# Nanobody replacements against a bacterial HEAT repeat domain-containing protein

The target was a bacterial HEAT repeat domain-containing protein: MMQASRNNLWLSKLTKIDLYQLIEEVKAGNSDAIAKATLFVAHESFGLWHNRARAKLCRHFKNHPPARENCDQMIDAVIQRLIDGRFSEQFIDQLSMAIRLDPKRMHAAAIAALTSEKAYVRRYAEQVIHILNSSSKAQLH

The starting nanobody, numbered sequentially along its chain, was: QLQLVESGGGLVQAGGSMRLSCAASRNIDNDIMGWHRQAPGKQRELVAKILDKHTAYADSVKGRFTISRDNTKNTVYLQMNSLKVEDTAVYYCAAVLVTSGPRYWGQGTQVTVSS

A model of the two together, with the target as the first chain:
């Protein structure tokens, strides 16, 4: 059984070609690929194309949600990134996915993020609240 | 409304540990709970916050302090380890209600760290 840090090591070795293949297998509905992509989105990794691939996967899962367990794992990671201010370029696609998959948790997370000492975190939190207020009927007033 | 009561403060030697408790008058499972502190002559500052399983800490306490909660007791804790003299302050429990917005404060508990 791999520990989280050892799992993160193999994720950081994924190449651009590996990531393109992973994305295509996810789009085809491959369950092993969806499980791998969930880990990739939910864990930290560094490498060429990693942020772009993560954004692409989040855009896909926004419109084609995987099983609840996979969704919850990715949403947990997105919330922690927002609250800690641990995010980079293309984080907006992760937020968009999480908002679609669980607007109530993301509203609470945004309220928590509004107390951040980091101005850029507060700006992202405000954007989340704005998106929630302007979309679907039950969750937006 | 919401009542918050802190306890567990007192005098402790540097390098020691202490746990603060904050009892809430109602269920707080979906609220943002936090600890703030105010040292003499300084502004009140955030120490830690918790929403569900998600936590965040001030840089000055990260790795030494742990916020947690017990939902069955409507209680939030602050475990403080490796205490330093500069941690001396009045510690306040705070809640932010996600649905309504106002922040609630406890009365505070004094923590004094002696060298």
């Amino acid at each position: 059984m791999m520990q989280a840090s050892r799992n993160n090591l193999w994720l950081s070795k994924l190449t651009k070609i590996d990531l393109y293949q992973l994305i295509e297998e996810v789009k085809a509905g491959n369950s092993d690929a969806i499980a791998k992509a969930t880990l990739f989105v939910a864990h930290e990794s560094f490498g060429l194309w990693h942020n772009r691939a993560r954004a692409k996967l989040c855009r896909h899962f926004k419109n084609h949600p995987p099983a609840r367990e996979n969704c919850d794992q990715m949403i947990d990671a997105v919330i922690q990134r927002l609250i800690d201010g641990r995010f980079s370029e293309q984080f907006i696609d992760q937020l968009s996915m999480a908002i679609r998959l669980d607007p109530k948790r993301m509203h609470a997370a945004a309220i928590a993020a509004l107390t951040s000492e980091k101005a850029y975190v507060r700006r992202y939190a405000e954007q989340v609240i704005h998106i929630l207020n302007s979309s679907s009927k039950a969750q937006l007033h | 409304q919401l009542q918050l009561v802190e306890s567990g403060g007192g005098l402790v030697q540097a390098g020691g540990s202490m746990r603060l408790s904050c009892a809430a008058s109602r269920n707080i499972d979906n609220d943002i709970m936090g600890w703030h502190r105010q040292a003499p002559g300084k502004q009140r500052e955030l120490v830690a916050k918790i929403l569900d399983k998600h936590t965040a800490y001030a840089d000055s306490v990260k790795g030494r302090f742990t916020i947690s909660r017990d939902n069955t007791k409507n209680t939030v804790y602050l475990q403080m380890n490796s205490l330093k003299v500069e941690d001396t302050a009045v510690y306040y429990c705070a809640a932010v209600l996600v649905t309504s917005g106002p922040r609630y404060w406890g009365q505070g508990t004094q923590v004094t760290v002696s060298s």

All structures and binding effects were computed predictions, not measurements.

Round 1. The first replacement was G to R at position 101, in the binder's CDR3, where glycine had no steady target contact. The predicted effect on binding, judged against the starting design, was a reduction. The variant could not be placed reliably on the target, so contacts offered no explanation.

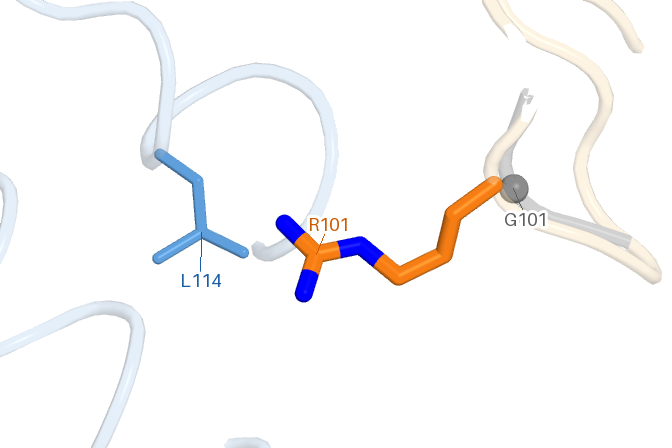
G to R at position 101 is overlaid on the earlier pose near target L114, with the old residue gray, the new one orange and the target blue. These views use one predicted model apiece and draw its polar contacts as dashes; the description keeps to bonds found in a majority of the models.

Round 2. H to F at position 54 altered a CDR2 residue that lay against target D76 and I79 and hydrogen-bonded to Q80. Carrying it, the modelled complex appeared less stable than the starting one. Its arrangement was uncertain. Phenylalanine cannot form that hydrogen bond, which may have mattered in this sequence.

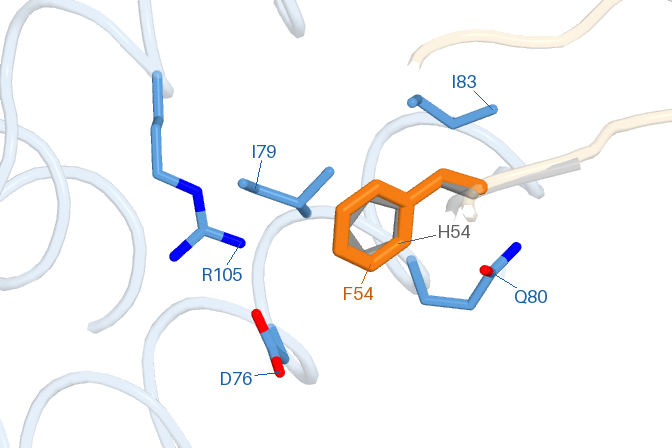
H to F at position 54 is shown with target D76, I79 and Q80.

Round 3. I to L at position 32 changed a CDR1 side chain resting on target I111 and A112. The computed outcome for engagement of the target was a loss. No dependable pose emerged. Leucine branches farther from the backbone than isoleucine and may have fitted this helical surface poorly.

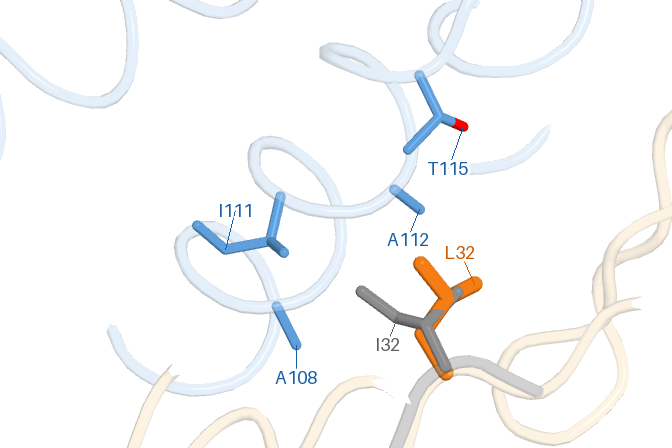
I to L at position 32 is shown with target I111 and A112.

Round 4. The replacement was K to Q at position 49, in CDR2, where lysine hydrogen-bonded to target T115 and the backbone of A112. The binder's predicted hold became looser. New contacts could not be assigned, but the shorter, neutral glutamine may have failed to bridge both partners.

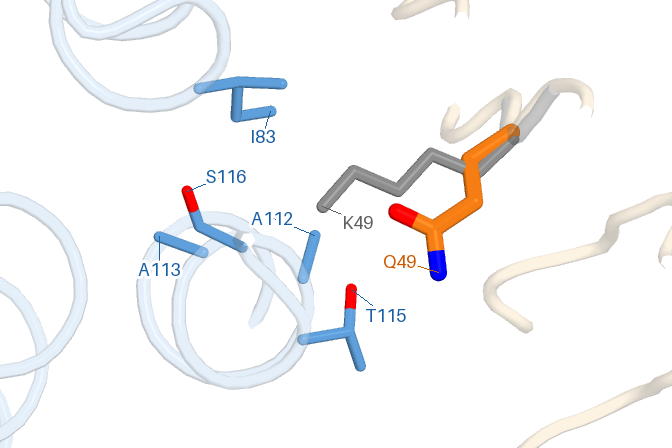
K to Q at position 49 is overlaid on the earlier pose near target A112 and T115.

Round 5. K to I at position 49 exchanged the same partner of target A112 and T115 for a branched hydrocarbon. It appeared to impair modelled binding. The pose was unresolved, although isoleucine's inability to form side-chain hydrogen bonds was a plausible cause.

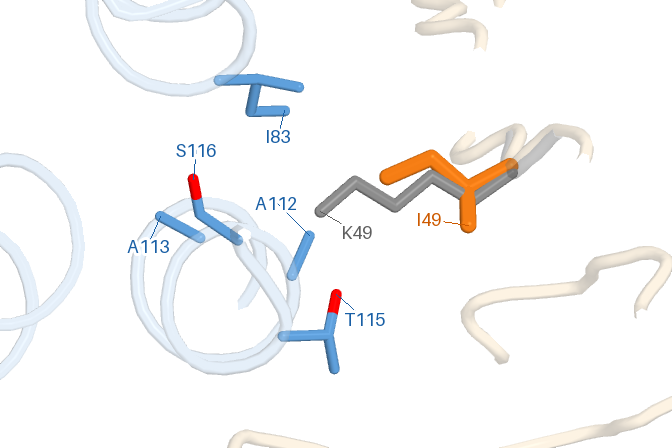
K to I at position 49 is overlaid on the earlier pose near target A112 and T115.

Round 6. This round combined K to A at position 49, D to I at position 52, T to V at position 55 and R to S at position 103. Binder K49 had bonded to target A112 and T115, and the T55 backbone to target Q80; D52 had no steady contact, and R103 grazed target T115. Predicted binding moved downward from the starting design. No trustworthy complex resulted, and the loss of lysine, though suspect, could not be separated from the other replacements.

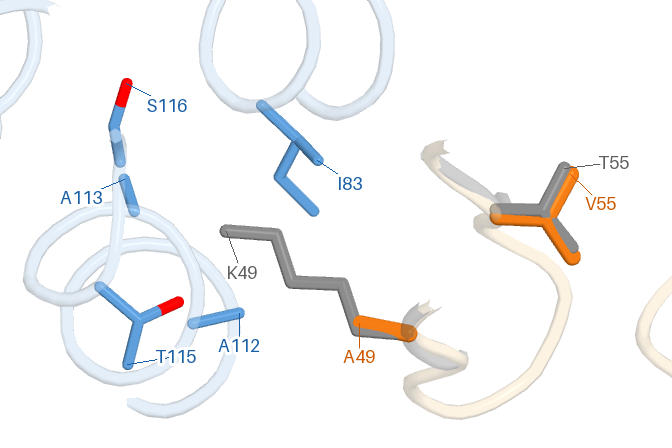
K to A at position 49 and T to V at position 55 are overlaid on the earlier pose with target I83, A112 and T115.

Round 7. V to F at position 98 enlarged a CDR3 residue that sat against target A108. Its predicted effect on binding was a reduction. The binder's placement was uncertain; the ring may have needed more room than the helix allowed.

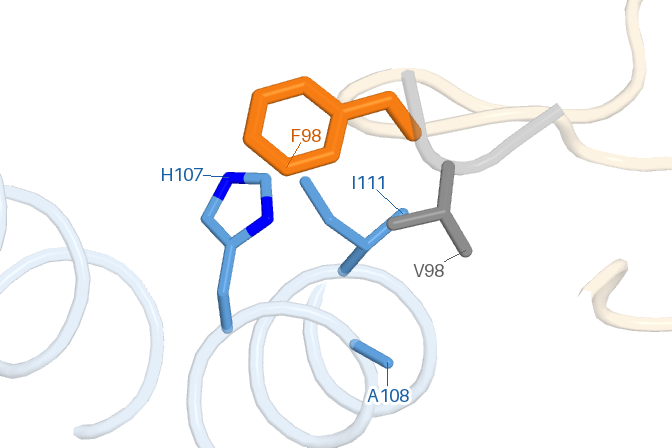
V to F at position 98 is overlaid on the earlier pose near target H107, A108 and I111.

Round 8. L to Y at position 51 changed the CDR2 residue covering target A108, A109 and A112. With tyrosine, the computed complex appeared less stable than the starting one. No reliable contacts were obtained, but this alanine patch probably suited leucine better than a larger ring with a polar tip.

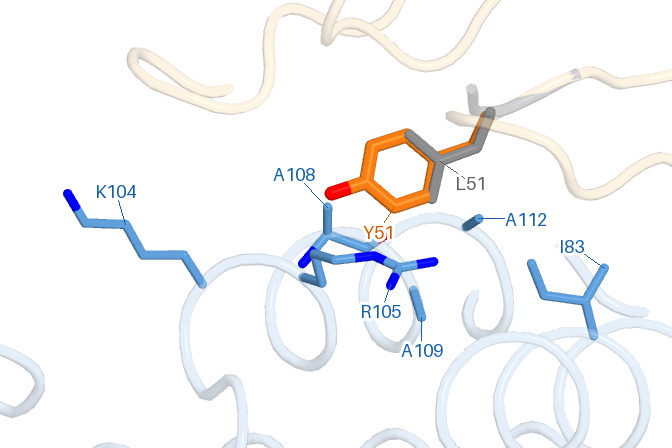
L to Y at position 51 is overlaid on the earlier pose near target A108, A109 and A112.

Round 9. D to S at position 52 altered a CDR2 residue with no lasting target contact. The predicted outcome for engagement was a loss, leaving the starting sequence as the best design so far. The pose was uncertain and contacts did not explain the result, though aspartate may have helped shape the loop.

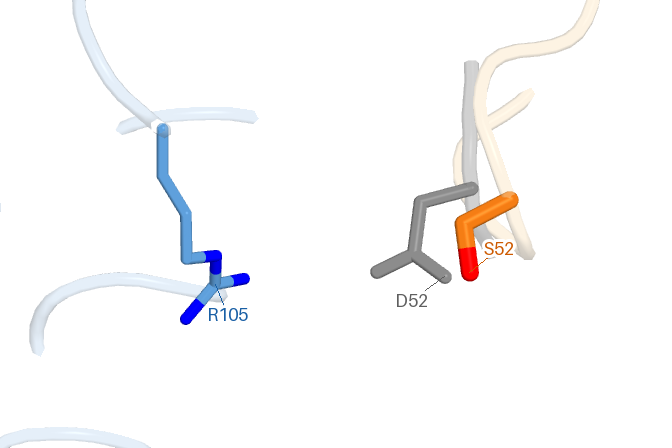
D to S at position 52 is overlaid on the earlier pose near target R105.

Round 10. The replacements were I to V at position 32, H to F at position 54, T to E at position 99 and S to T at position 100. Binder I32 had touched target I111 and A112, and H54 target D76, I79 and Q80; neither CDR3 residue had a steady contact. The predicted hold became tighter, and all four were carried forward. V32 kept the same partners, F54 lay against target D76, I79 and Q80 without the hydrogen bond, and E99 and T100 made no steady contact. No single replacement could be credited.

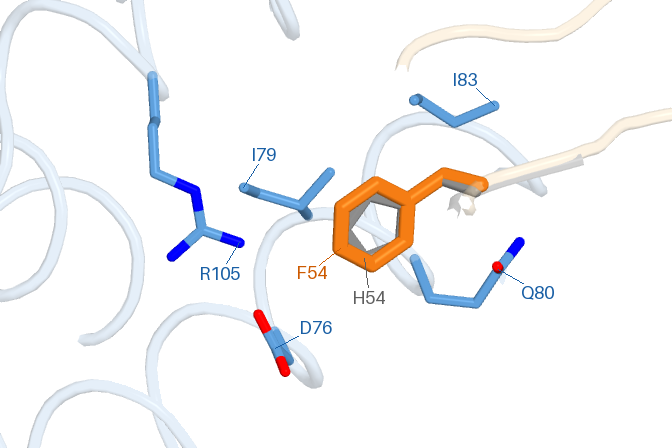
H to F at position 54 is shown with target D76, I79 and Q80.

Round 11. F to H at position 54 restored histidine where phenylalanine had met target D76, I79 and Q80. It appeared to have essentially no effect on predicted binding, and F54 was retained. Histidine touched D76 and I79 and regained the Q80 hydrogen bond, while binder K49 added packing against target A112. The previous gain therefore probably arose among positions 32, 99 and 100, which may also have made phenylalanine more acceptable than in round 2.

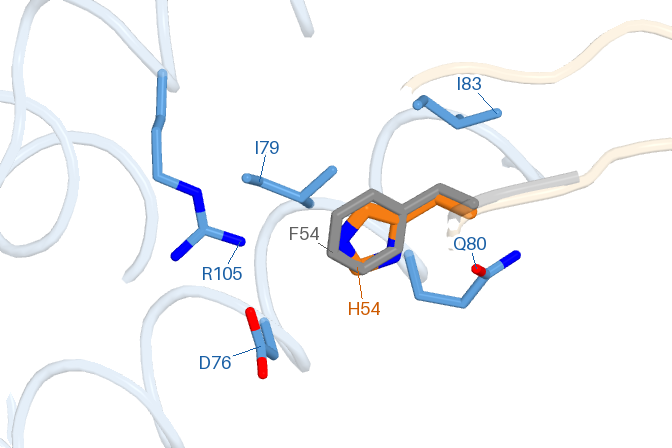
F to H at position 54 is shown with target D76, I79 and Q80.

Round 12. This round combined K to R at position 49, F to P at position 54, V to L at position 98 and R to K at position 103. On the target, K49 had bonded to A112 and T115, F54 had covered D76, I79 and Q80, V98 had met A108, and R103 had brushed T115. Modelled binding moved sharply downward from the best design so far. No credible pose remained. Proline may have distorted CDR2, but the individual effects were not separable.

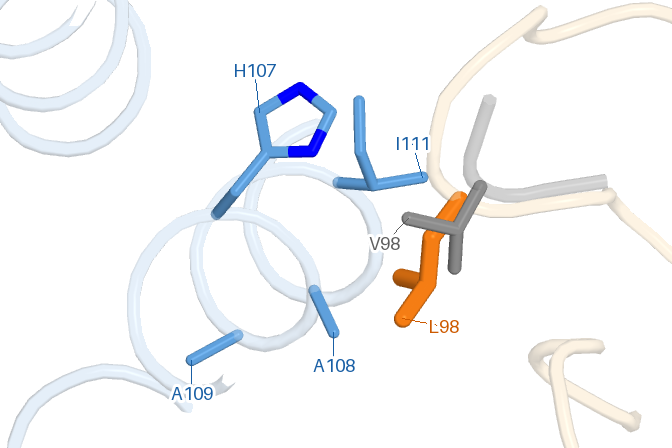
V to L at position 98 is overlaid on the earlier pose near target A108 and I111.

Round 13. V to F at position 96 enlarged a CDR3 residue that only skimmed target I111. The predicted effect on binding, judged against the best design so far, was a large reduction. The variant had no well-defined placement, and its ring may have crowded the helix or neighbouring binder residues.

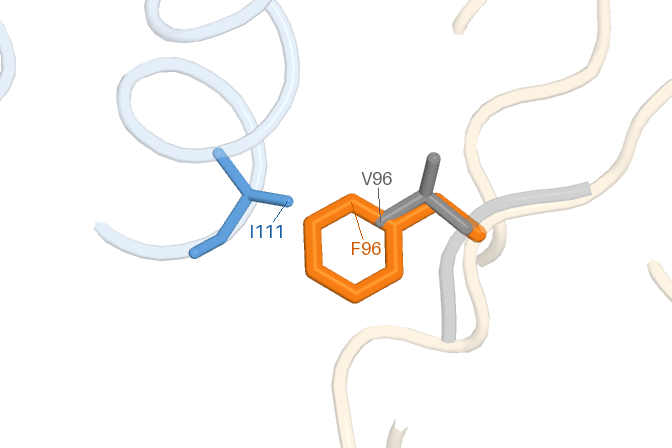
V to F at position 96 is shown with target I111.

Round 14. G to R at position 101 was now applied to the round 10 design, whose glycine still lacked a steady contact. Carrying it, the modelled complex appeared more stable, and the replacement was kept. R101 lay against target I111, probably through the hydrocarbon part of its long side chain. The contrast with round 1 suggested a dependence on the intervening replacements, perhaps the adjacent E99 and T100.

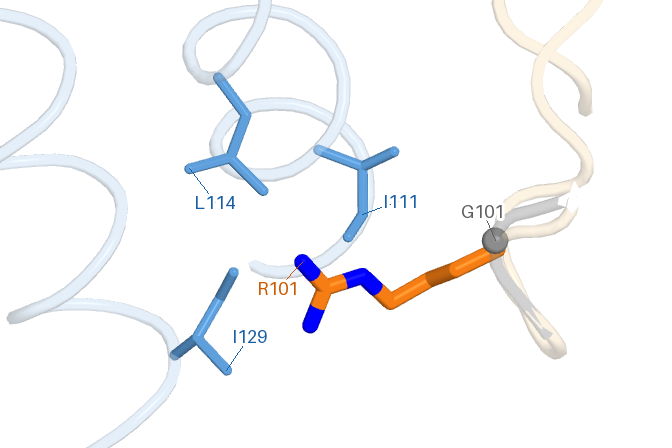
G to R at position 101 is shown with target I111, L114 and I129.

Round 15. K to R at position 49 was tried alone, at the lysine bonded to target A112 and T115. The computed outcome for engagement was a large loss against the best design so far, and lysine stayed. Arginine nevertheless kept both hydrogen bonds, added one to the backbone of target I83 and touched S116. These contacts did not explain the loss; accommodating the broader charged group may have strained the interface.

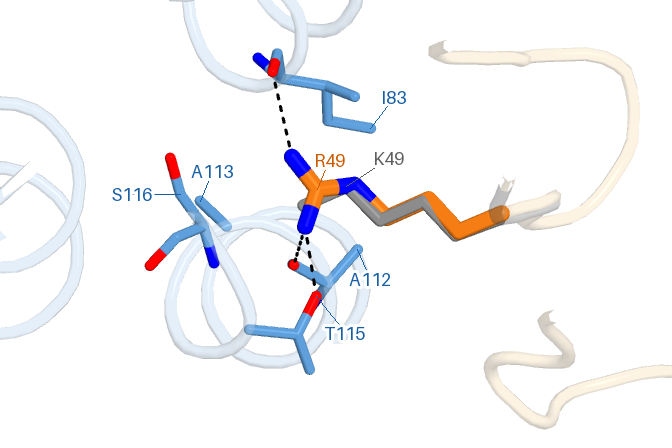
K to R at position 49 is shown with target I83, A112, T115 and S116.

Round 16. The replacement was P to E at position 102, a CDR3 site with no steady target contact. The binder's predicted hold became tighter, and glutamate was kept. E102 made no lasting contact itself, but binder R101 gained a salt bridge to target E126. Removing the rigid proline may have let the loop reposition that arginine.

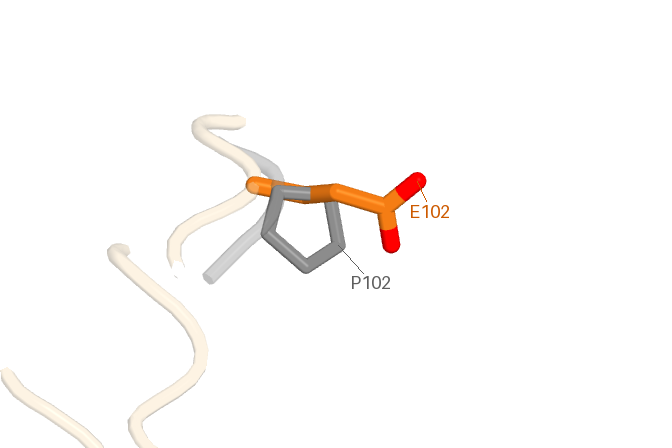
P to E at position 102 is shown, with no target residue near enough to draw.

The best design overall came from round 16 and carried V32, F54, E99, T100, R101 and E102. It had a confidently modelled interface and was predicted to bind far better than the start.

Its sequence was: QLQLVESGGGLVQAGGSMRLSCAASRNIDNDVMGWHRQAPGKQRELVAKILDKFTAYADSVKGRFTISRDNTKNTVYLQMNSLKVEDTAVYYCAAVLVETRERYWGQGTQVTVSS

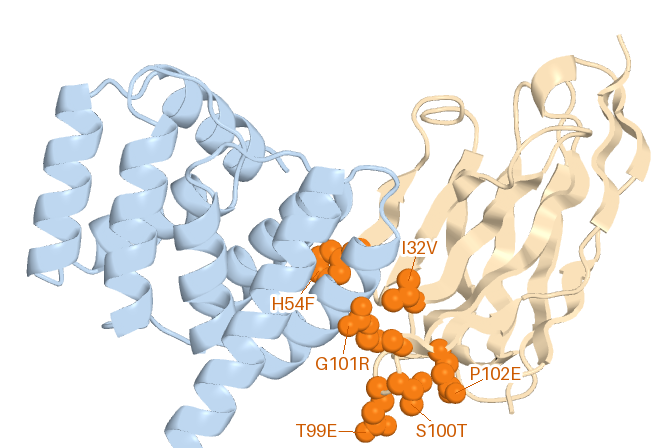
The final complex is shown with the target pale blue, the binder pale orange and the side chains that differ from the start as orange spheres.

The predictions favored modestly sized aliphatic side chains against the target helix bearing A108, I111 and A112, supplied by binder V32, L51 and V98. They favored lysine at position 49 for hydrogen bonds to target T115 and the A112 backbone. On the other contacted helix, binder K53 formed a salt bridge with target D76, the T55 backbone bonded to target Q80, and either phenylalanine or histidine served at position 54 once V32, E99 and T100 were present. In the round 10 background, the predictions also favored arginine at position 101, which reached target I111 and, with E102 beside it, target E126.

The predictions argued against aromatic residues at binder positions 51, 96 and 98, leucine at 32, serine at 52, and every alternative tried at 49, even an arginine that preserved the charge and added contacts.